Nanobody variants against the Bacillaceae protein annotated tRNA-Val4

Target sequence: MSYSYSFTRTPSGRLLIKLPEEVALFSDFIELIATEERADEFISIVDQVMNGTHDEFEILFNAPTVVIKPDVTSVSLADILDNPPPEQYMETEEFRKLILVWKEKLPIRFINEDEEH

Starting nanobody (VHH): QVQLQESGGGLVQAGGSLRLSCTASGRTSSIYAMGWFRQAPGKEREFVATVYMEVSFTDYADSVKGRFTISRDNAKNTVYLQMNSLKPEDTAVYYCAARDRTSRRVLSGVNYWGQGTQVTVSS

Predicted starting complex, target first:
């Protein structure tokens, strides 16, 4: 993935992903993905948009608004906040990679261990 | 422009089931997604479930996942909410909601609301 990323944890052990400021709103959406099955559903939607099965797809109601287009994906808090920050964008291929990066961490999303080795 | 009509609410014992229906009429060809929200007395309206009209994708609030199932019948412009294993906490007015692809974005992403149907779950 072209964007840098790192993982942190809340005091309760919940996994978070930190992204560069220009795409940081995507963390708010990605962190809502709780299962590998859910991640795979979003990957399937992204693939359907990228291969032309659908012109675009808008994720609504239960999250920050994400609009997936073939080349670019946007994220917005406009449906949640009266005075939202500006919407942000990333390449749809990078958005797909971001979902995969997050999916790899989902087996340990709620950490039972803080020790390293 | 779009009218939403809910039905199927009522009184049910805990552990029971209900099926809600919502039929859209008017300028329905631009409806992109439909779903359900609920509001208990003294609480804010909360998301329950959504289904998209042109893509095989559904979403649920964590509190209802595994118990509620949303489905659609595009020929009838109707969505259904099958509510199983009902709990007293599910007592609320349930509102049908619709997102119109051609309308301006608003809070919750909802362009049209139904009038609501009461669901009461007795313990």
């Amino acid at each position: 993935m072209s964007y840098s990323y790192s993982f942190t944890r809340t005091p309760s052990g919940r996994l978070l992903i930190k992204l560069p400021e220009e795409v940081a709103l995507f963390s708010d959406f990605i962190e809502l993905i709780a299962t590998e099955e859910r991640a795979d559903e979003f990957i399937s939607i992204v693939d359907q948009v990228m291969n032309g099965t659908h012109d675009e797809f808008e994720i609504l109601f239960n999250a920050p608004t994400v609009v997936i287009k073939p080349d670019v994906t946007s994220v917005s808090l406009a449906d949640i906040l009266d005075n939202p920050p500006p919407e942000q964008y990333m390449e749809t291929e990078e958005f797909r990679k971001l979902i995969l990066v997050w999916k790899e961490k989902l087996p340990i999303r709620f950490i039972n261990e803080d020790e390293e080795h | 422009q779009v009218q939403l009509q809910e039905s199927g609410g009522g009184l049910v014992q805990a552990g029971g089931s209900l099926r809600l229906s919502c039929t859209a009429s008017g300028r329905t060809s631009s409806i992109y997604a439909m779903g359900w929200f609920r509001q208990a007395p003294g609480k804010e309206r909360e998301f329950v479930a959504t289904v998209y009209m042109e893509v095989s994708f559904t979403d649920y609030a964590d509190s209802v996942k595994g118990r509620f199932t949303i489905s659609r019948d595009n020929a009838k412009n109707t969505v259904y909410l099958q509510m199983n294993s009902l709990k007293p906490e599910d007592t609320a007015v349930y509102y049908c909601a619709a997102r119109d692809r051609t309308s301006r974005r608003v809070l919750s992403g909802v362009n049209y609301w139904g009038q609501g149907t009461q669901v009461t779950v007795s313990s």

The site centred on a target loop carrying Phe57, Glu58, Leu60 and Phe61, beside a helix carrying Arg38, Phe42 and Ile45. Binder Phe37, Phe47, Thr50 and Val110 gathered around target Phe61, while the binder's CDR2 loop reached the helix. Numbering ran sequentially along each chain, not by an antibody scheme.

Every structure and binding effect described here was computed, not measured. Each variant was made from the working design, the best nanobody so far, and its replacements were kept only if predicted binding improved.

The first variant changed valine 55 to phenylalanine in CDR2, and serine 103 to glycine, valine 106 to arginine and glycine 109 to lysine in CDR3. Val55 had rested on target His54 and Phe57. Ser103 had no steady partner, Val106 grazed target Asp79, and Gly109 grazed Phe61 and Asp79. By the model's reckoning, this was a stronger binder, and it became the working design. Phe55 additionally reached target Ile45, while Lys109 formed a salt bridge with target Glu58 and lay against Phe61 and Asp79. Added nonpolar contact and charge pairing probably helped, though neither was isolated.

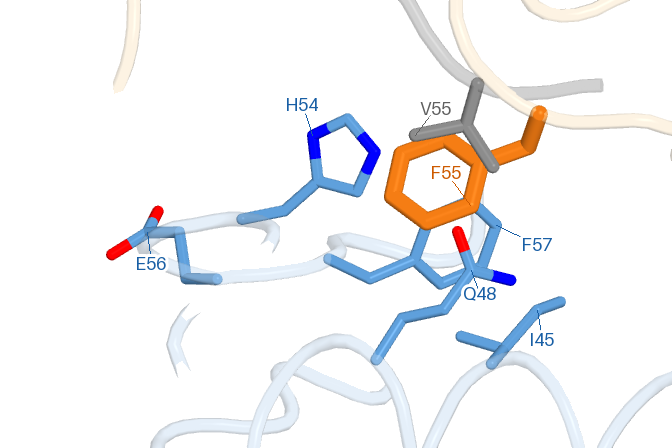
Valine 55 (gray) to phenylalanine (orange), with target Ile45, His54 and Phe57 (blue). In every panel, a dashed line is a polar contact in that particular model; the text goes by what most predictions agree on, which may be fewer bonds.

Arginine 99 to tyrosine and lysine 109 to leucine replaced two CDR3 residues paired with target Glu58. The computed outcome against the working design was strongly negative for binding. Tyr99 still touched target Leu60, but Leu109 found no lasting partner. Both salt bridges were gone, suggesting that this acidic spot needed positive charge.

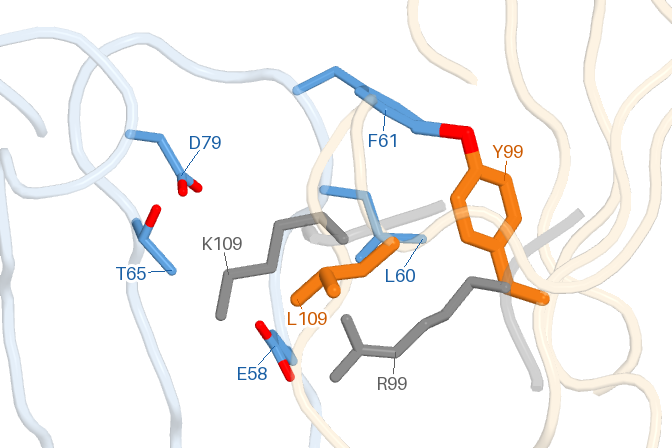
Arginine 99 to tyrosine and lysine 109 to leucine, with target Glu58 and Leu60.

Serine 30 to asparagine in CDR1 came with arginine 104 to glycine in CDR3. Neither old residue had consistently touched the target. The predicted grip was far looser than before. The variant could not be placed reliably, and the contacts offered no explanation.

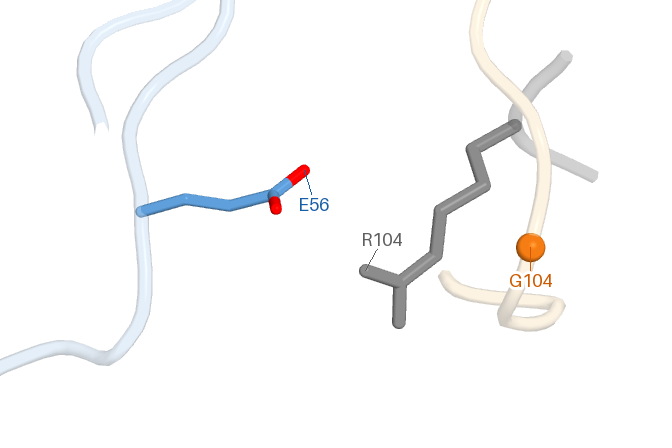
Arginine 104 to glycine, overlaid on the earlier pose, with target Glu56.

The next variant combined serine 30 to asparagine, phenylalanine 55 to tyrosine, threonine 102 to valine and lysine 109 to glycine. Of these, only Phe55 and Lys109 had engaged the target, around Ile45 and Glu58 respectively. Relative to the working design, the replacements weakened the modelled association. Tyr55 lost target Ile45 and Gly109 could not pair with Glu58; either loss might have been responsible.

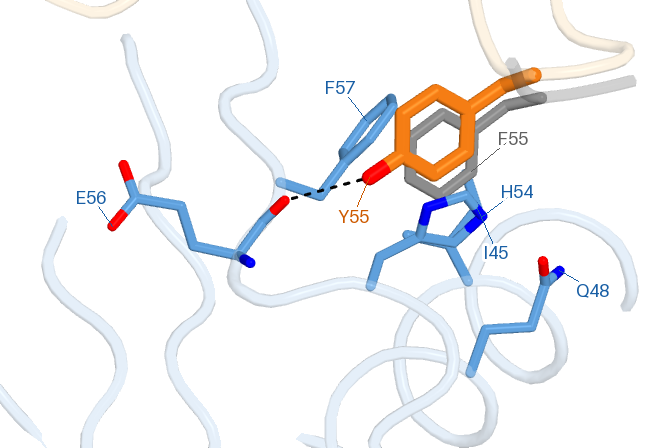
Phenylalanine 55 to tyrosine, with target Ile45, His54 and Phe57.

Phenylalanine 55 to isoleucine and lysine 109 to glycine revisited those two contact points. The model rated this a weaker binder than the working design. Ile55 kept target Ile45 and Phe57 but traded His54 for Gln48. The lysine's salt bridge was again missing, a plausible shared cause.

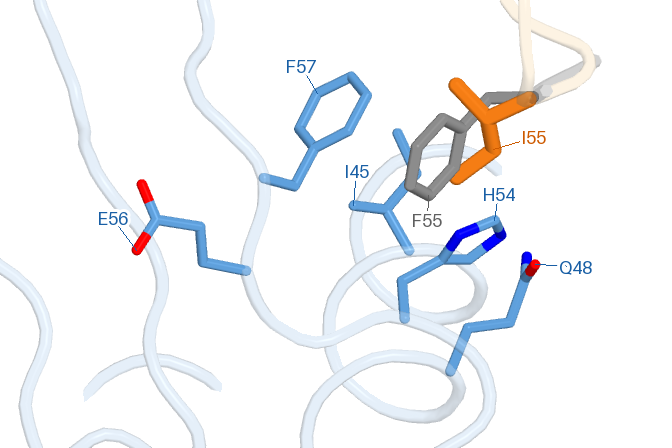
Phenylalanine 55 to isoleucine, with target Ile45, Gln48 and His54.

Tyrosine 32 to phenylalanine, alanine 33 to leucine, tyrosine 52 to threonine and lysine 109 to proline came together. Tyr32 and Tyr52 had hydrogen-bonded to the target backbone at Glu58 and Leu60 respectively, Ala33 had brushed Leu60, and Lys109 had paired with Glu58. The computed effect on binding was sharply negative. No dependable pose emerged, perhaps because several polar anchors went at once.

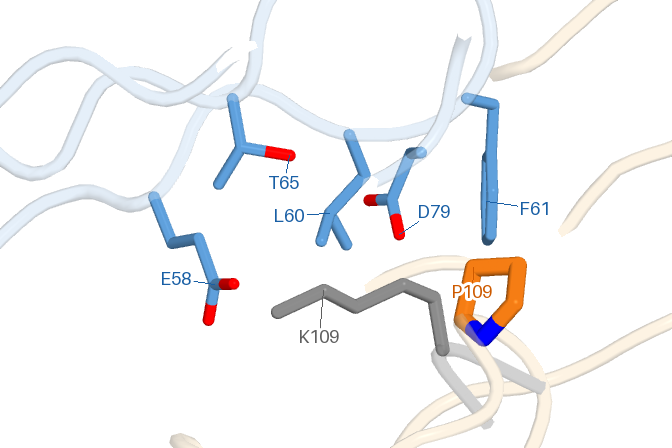
Lysine 109 to proline, overlaid on the earlier pose, with target Glu58 and Asp79.

Within CDR3, arginine 99 to phenylalanine joined aspartate 100 to leucine, arginine 104 to alanine and lysine 109 to glycine. Only Arg99 and Lys109 had held steady contacts, including target Glu58. The expected grip was much looser. The binding geometry was uncertain, but removing both partners of Glu58 was again a likely cost.

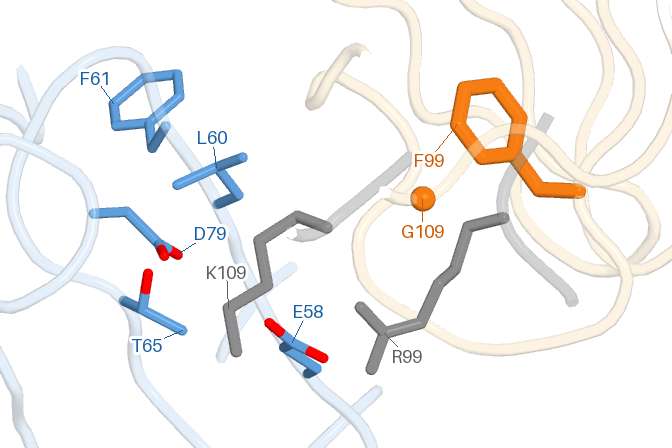
Arginine 99 to phenylalanine and lysine 109 to glycine, with target Glu58 and Phe61.

In CDR2, tyrosine 52 to leucine accompanied serine 56 to aspartate. Tyr52 had lain against target Phe57 and Leu60 and bonded to the latter's backbone; Ser56 had no regular partner. The pair greatly weakened the predicted association. Leu52 only skimmed target Glu58, suggesting that leucine could not stand in for the ring and hydroxyl, though the new charge might also have hurt.

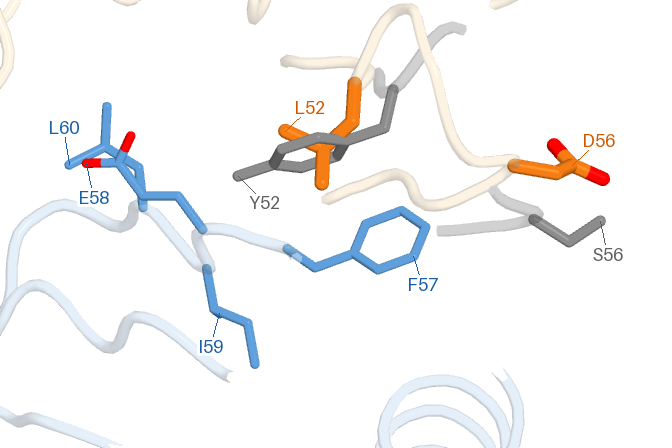
Tyrosine 52 to leucine and serine 56 to aspartate, with target Phe57 and Leu60.

Another variant carried tyrosine 32 to serine, serine 56 to glycine, phenylalanine 57 to tyrosine and arginine 99 to lysine. Binder Phe57 had covered target Arg38, Phe42, Ile45 and Phe57, while Tyr32 and Arg99 held target Glu58 and Leu60. By the model's estimate, it was a far weaker binder. Without a trustworthy pose, no single replacement could be blamed.

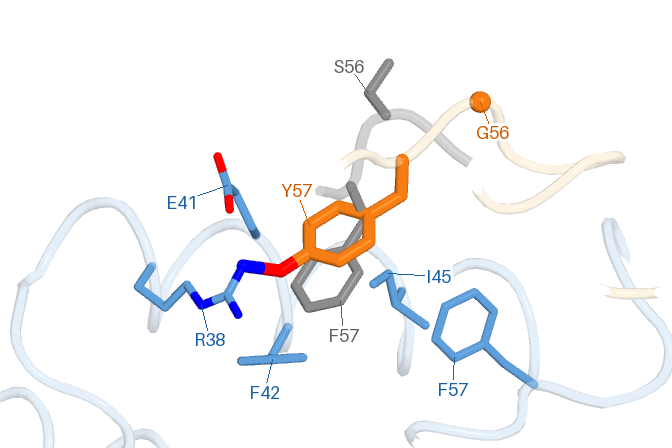
Phenylalanine 57 to tyrosine and serine 56 to glycine, with target Arg38, Phe42 and Ile45.

Arginine 101 to lysine and serine 108 to aspartate altered CDR3 positions that lacked steady target contacts in the working design. The computed outcome was positive for binding, and both were carried forward. Neither new residue engaged the target, so direct contacts did not explain the gain.

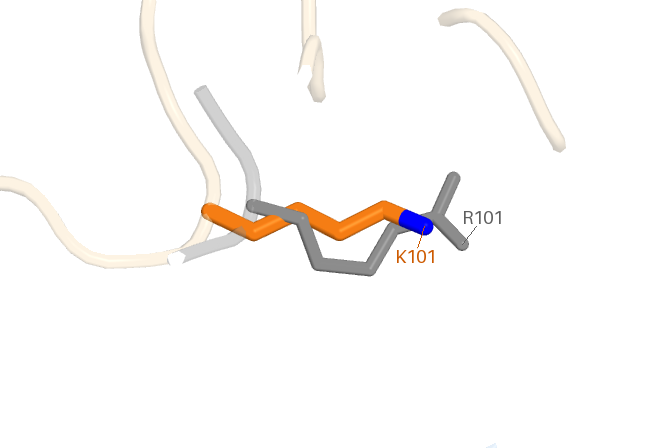
Arginine 101 to lysine, with no target residue close enough to draw.

Arginine 99 to tyrosine was then paired with lysine 109 to tyrosine. Both old residues had salt-bridged target Glu58, and Lys109 by now also paired with Asp79 and hydrogen-bonded to Thr65. The modelled grip was looser than before. Tyr99 retained target Leu60 while Tyr109 disengaged, consistent with neutral rings being poor partners for these carboxylates.

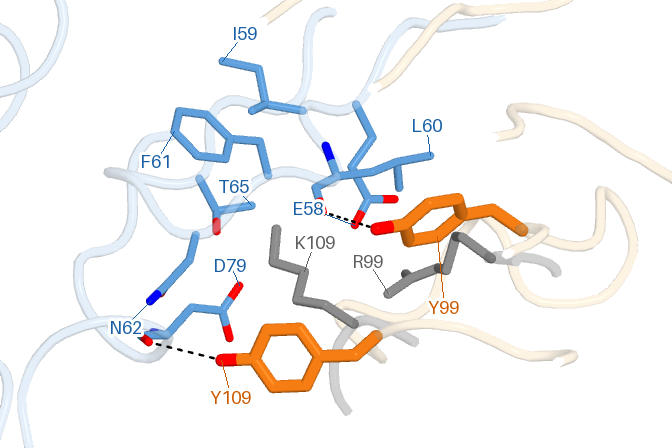
Arginine 99 and lysine 109 each to tyrosine, with target Glu58, Thr65 and Asp79.

Arginine 106 to valine and lysine 109 to glycine restored two starting residues. Arg106 had come to pair with target Glu87, and Lys109 with Glu58 and Asp79. Relative to the working design, this weakened the computed association. Val106 and Gly109 made only glancing contacts, and the lost salt bridges probably accounted for the decline.

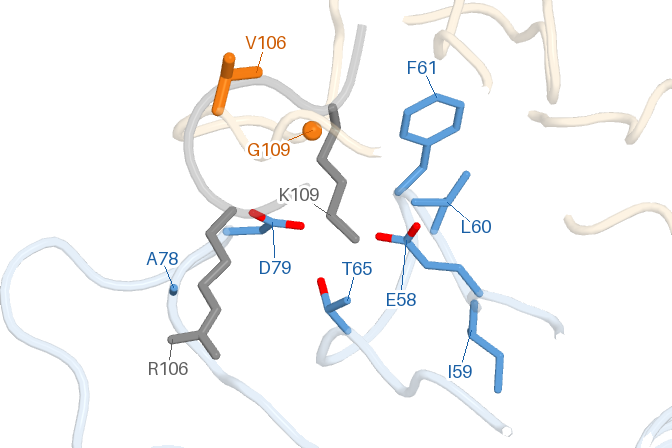
Arginine 106 to valine and lysine 109 to glycine, with target Glu58 and Asp79.

Phenylalanine 55 to isoleucine came with arginine 105 to tyrosine. Phe55 had touched target Ile45, His54 and Phe57; Arg105 had no stable contact. The model judged this a much weaker binder. Ile55 kept the same partners, Tyr105 brushed target Glu56 and Glu58, and binder Glu54 lost a backbone hydrogen bond to target His54. These small shifts did not readily explain so large a drop.

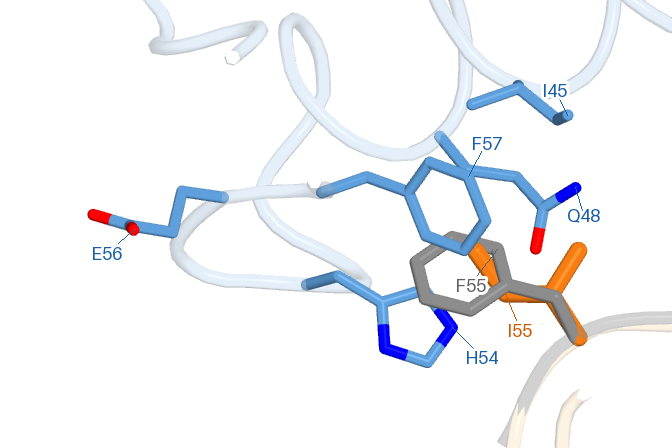
Phenylalanine 55 to isoleucine, with target Ile45, His54 and Phe57.

Tyrosine 52 to glutamate, glutamate 54 to isoleucine, arginine 105 to asparagine and lysine 109 to arginine followed. Tyr52 had held target Phe57 and Leu60, Glu54 had bonded to His54, and Lys109 had bridged Glu58 and Asp79. The calculated outcome was heavily negative for binding. No reliable placement was found, and whether arginine alone could substitute at 109 stayed open.

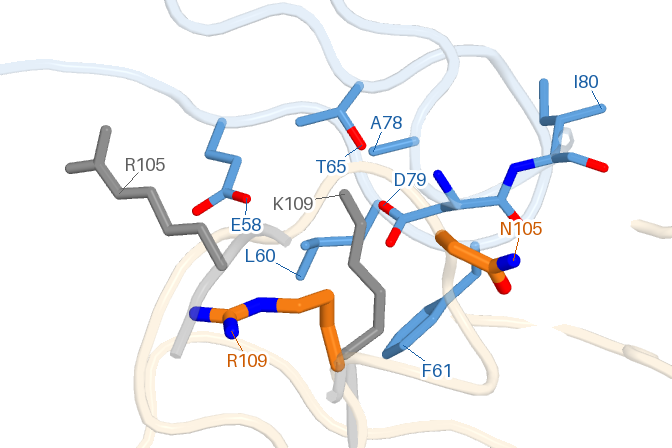
Lysine 109 to arginine and arginine 105 to asparagine, overlaid on the earlier pose, with target Glu58 and Asp79.

Phenylalanine 57 to leucine was combined with leucine 107 to arginine. Binder Phe57 had rested on target Arg38, Glu41, Phe42, Ile45 and Phe57; Leu107 had no steady partner. The predicted grip was tighter, and this became the working design. Leu57 kept all those contacts except Arg38, Arg107 stayed unengaged, and Lys109 gained a hydrogen bond to the target's Leu60 backbone, although binder Asp59 lost target Asn62. Leucine may have fitted the helix better, but its effect was not isolated.

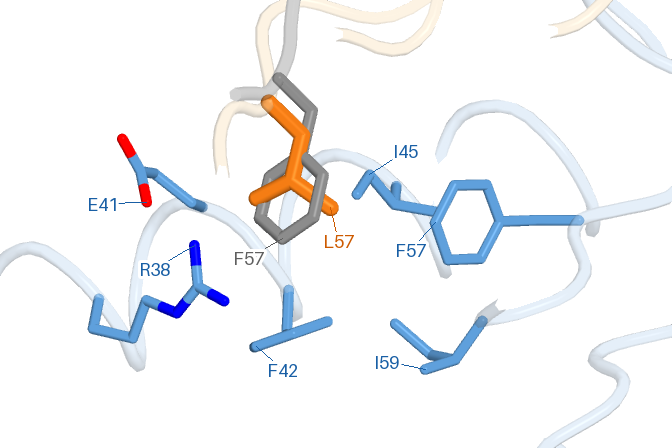
Phenylalanine 57 to leucine, with target Glu41, Phe42, Ile45 and Phe57.

Aspartate 59 to tyrosine and lysine 109 to methionine changed the binder's salt-bridge partner for target Arg38 and its shared partner for Glu58 and Asp79. Together they severely weakened the modelled association. The pose was unresolved, plausibly because charge pairing was removed in two parts of the site.

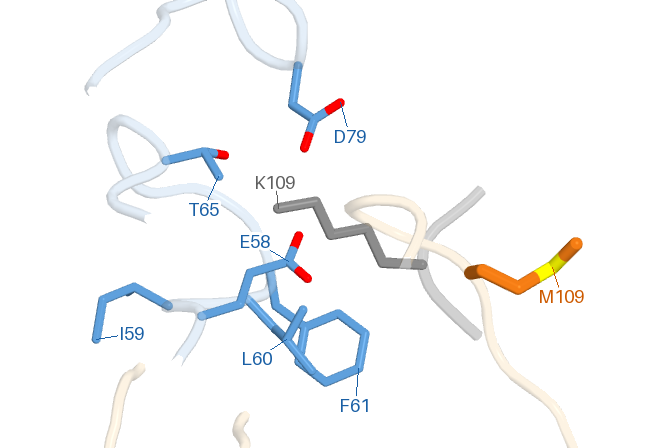
Lysine 109 to methionine, with target Glu58, Thr65 and Asp79.

Tyrosine 32 to methionine and arginine 99 to valine replaced residues that both contacted target Glu58 and Leu60. By the model's reckoning, the variant was a weaker binder. Both new side chains touched target Leu60, and Val99 reached Phe61, but this packing apparently did not repay the lost hydrogen bond and salt bridge to Glu58.

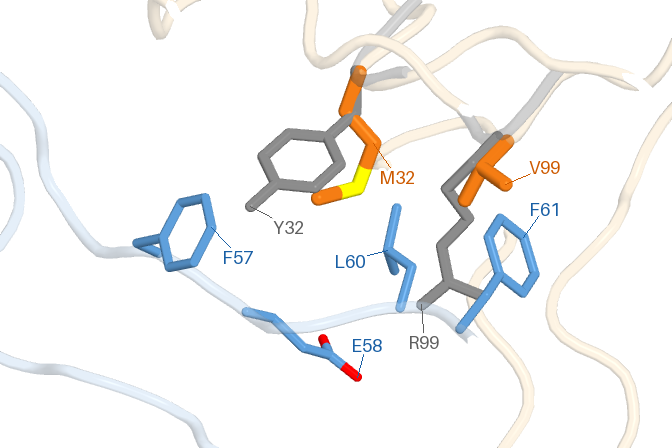
Tyrosine 32 to methionine and arginine 99 to valine, with target Glu58, Leu60 and Phe61.

Lysine 109 to glycine was tried with valine 110 to isoleucine. Both old residues had touched target Phe61, and Lys109 also bonded to Glu58, Asp79, Thr65 and the backbone of Ile59 and Leu60. The computed outcome was strongly negative for binding. Ile110 stayed on target Phe61 while Gly109 merely grazed it, making the lost polar network the likelier cause.

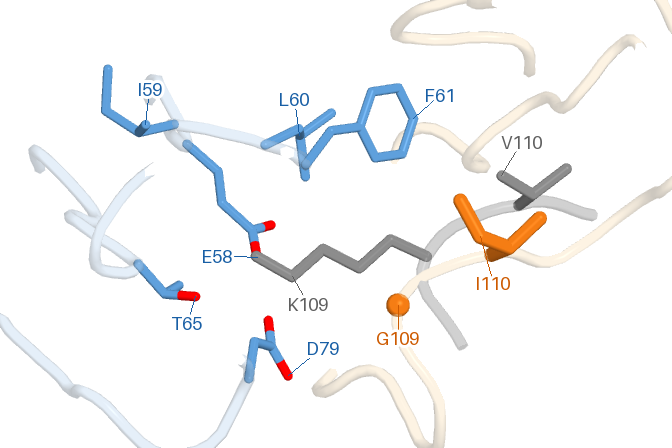
Lysine 109 to glycine and valine 110 to isoleucine, with target Glu58, Phe61 and Asp79.

Tyrosine 32 to methionine was paired with phenylalanine 55 to threonine. Tyr32 had held target Leu60 and the Glu58 backbone, and Phe55 had spanned target Ile45, His54 and Phe57. The predicted grip was far looser. Met32 touched Glu58 without a hydrogen bond, Thr55 kept only target Phe57, and Lys109 lost its Glu58 salt bridge. The two aromatic residues may have helped seat their neighbours too.

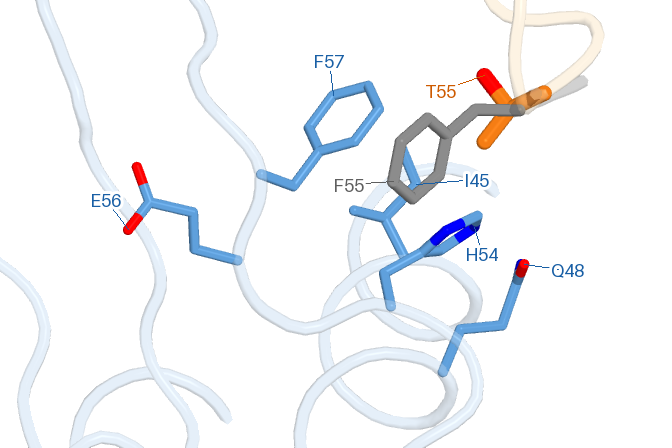
Phenylalanine 55 to threonine, with target Ile45, His54 and Phe57.

The best design overall carried Phe55, Leu57, Lys101, Gly103, Arg106, Arg107, Asp108 and Lys109. It was predicted to bind far better than the start, with a confidently modelled interface in which binder Arg104 also paired with target Glu56.

Final sequence: QVQLQESGGGLVQAGGSLRLSCTASGRTSSIYAMGWFRQAPGKEREFVATVYMEFSLTDYADSVKGRFTISRDNAKNTVYLQMNSLKPEDTAVYYCAARDKTGRRRRDKVNYWGQGTQVTVSS

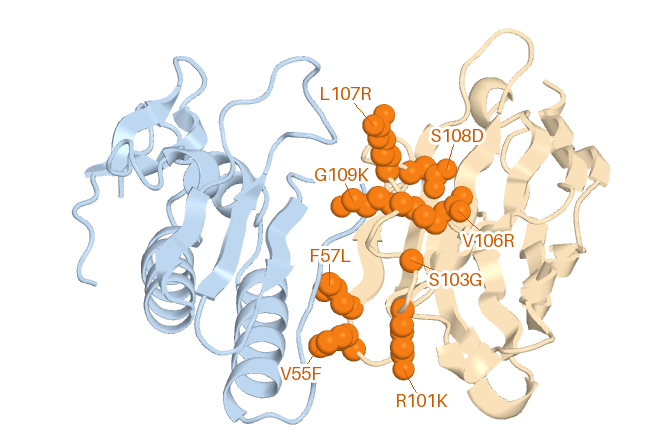
The final complex, with the target pale blue, the binder pale orange and side chains differing from the start as orange spheres.

Taken together, the predictions favored positive charge facing the target's acidic loops: binder Arg99 for Glu58, and Lys109 for Glu58, Asp79 and the nearby backbone. They favored tyrosines at binder positions 32 and 52, which both packed against the target loop and hydrogen-bonded to its backbone. Nonpolar Phe55 and Leu57 suited the patch around target Ile45 and Phe57. Throughout the retained designs, the binder kept Asp59, the partner of target Arg38, and Phe37, Phe47, Thr50 and Val110, which surrounded target Phe61.

The predictions disfavored variants that neutralized binder position 99 or 109, replaced either tyrosine, exchanged Phe55 or removed Arg104. Because replacements always came in groups, these preferences remained inferences, best supported at positions 99 and 109.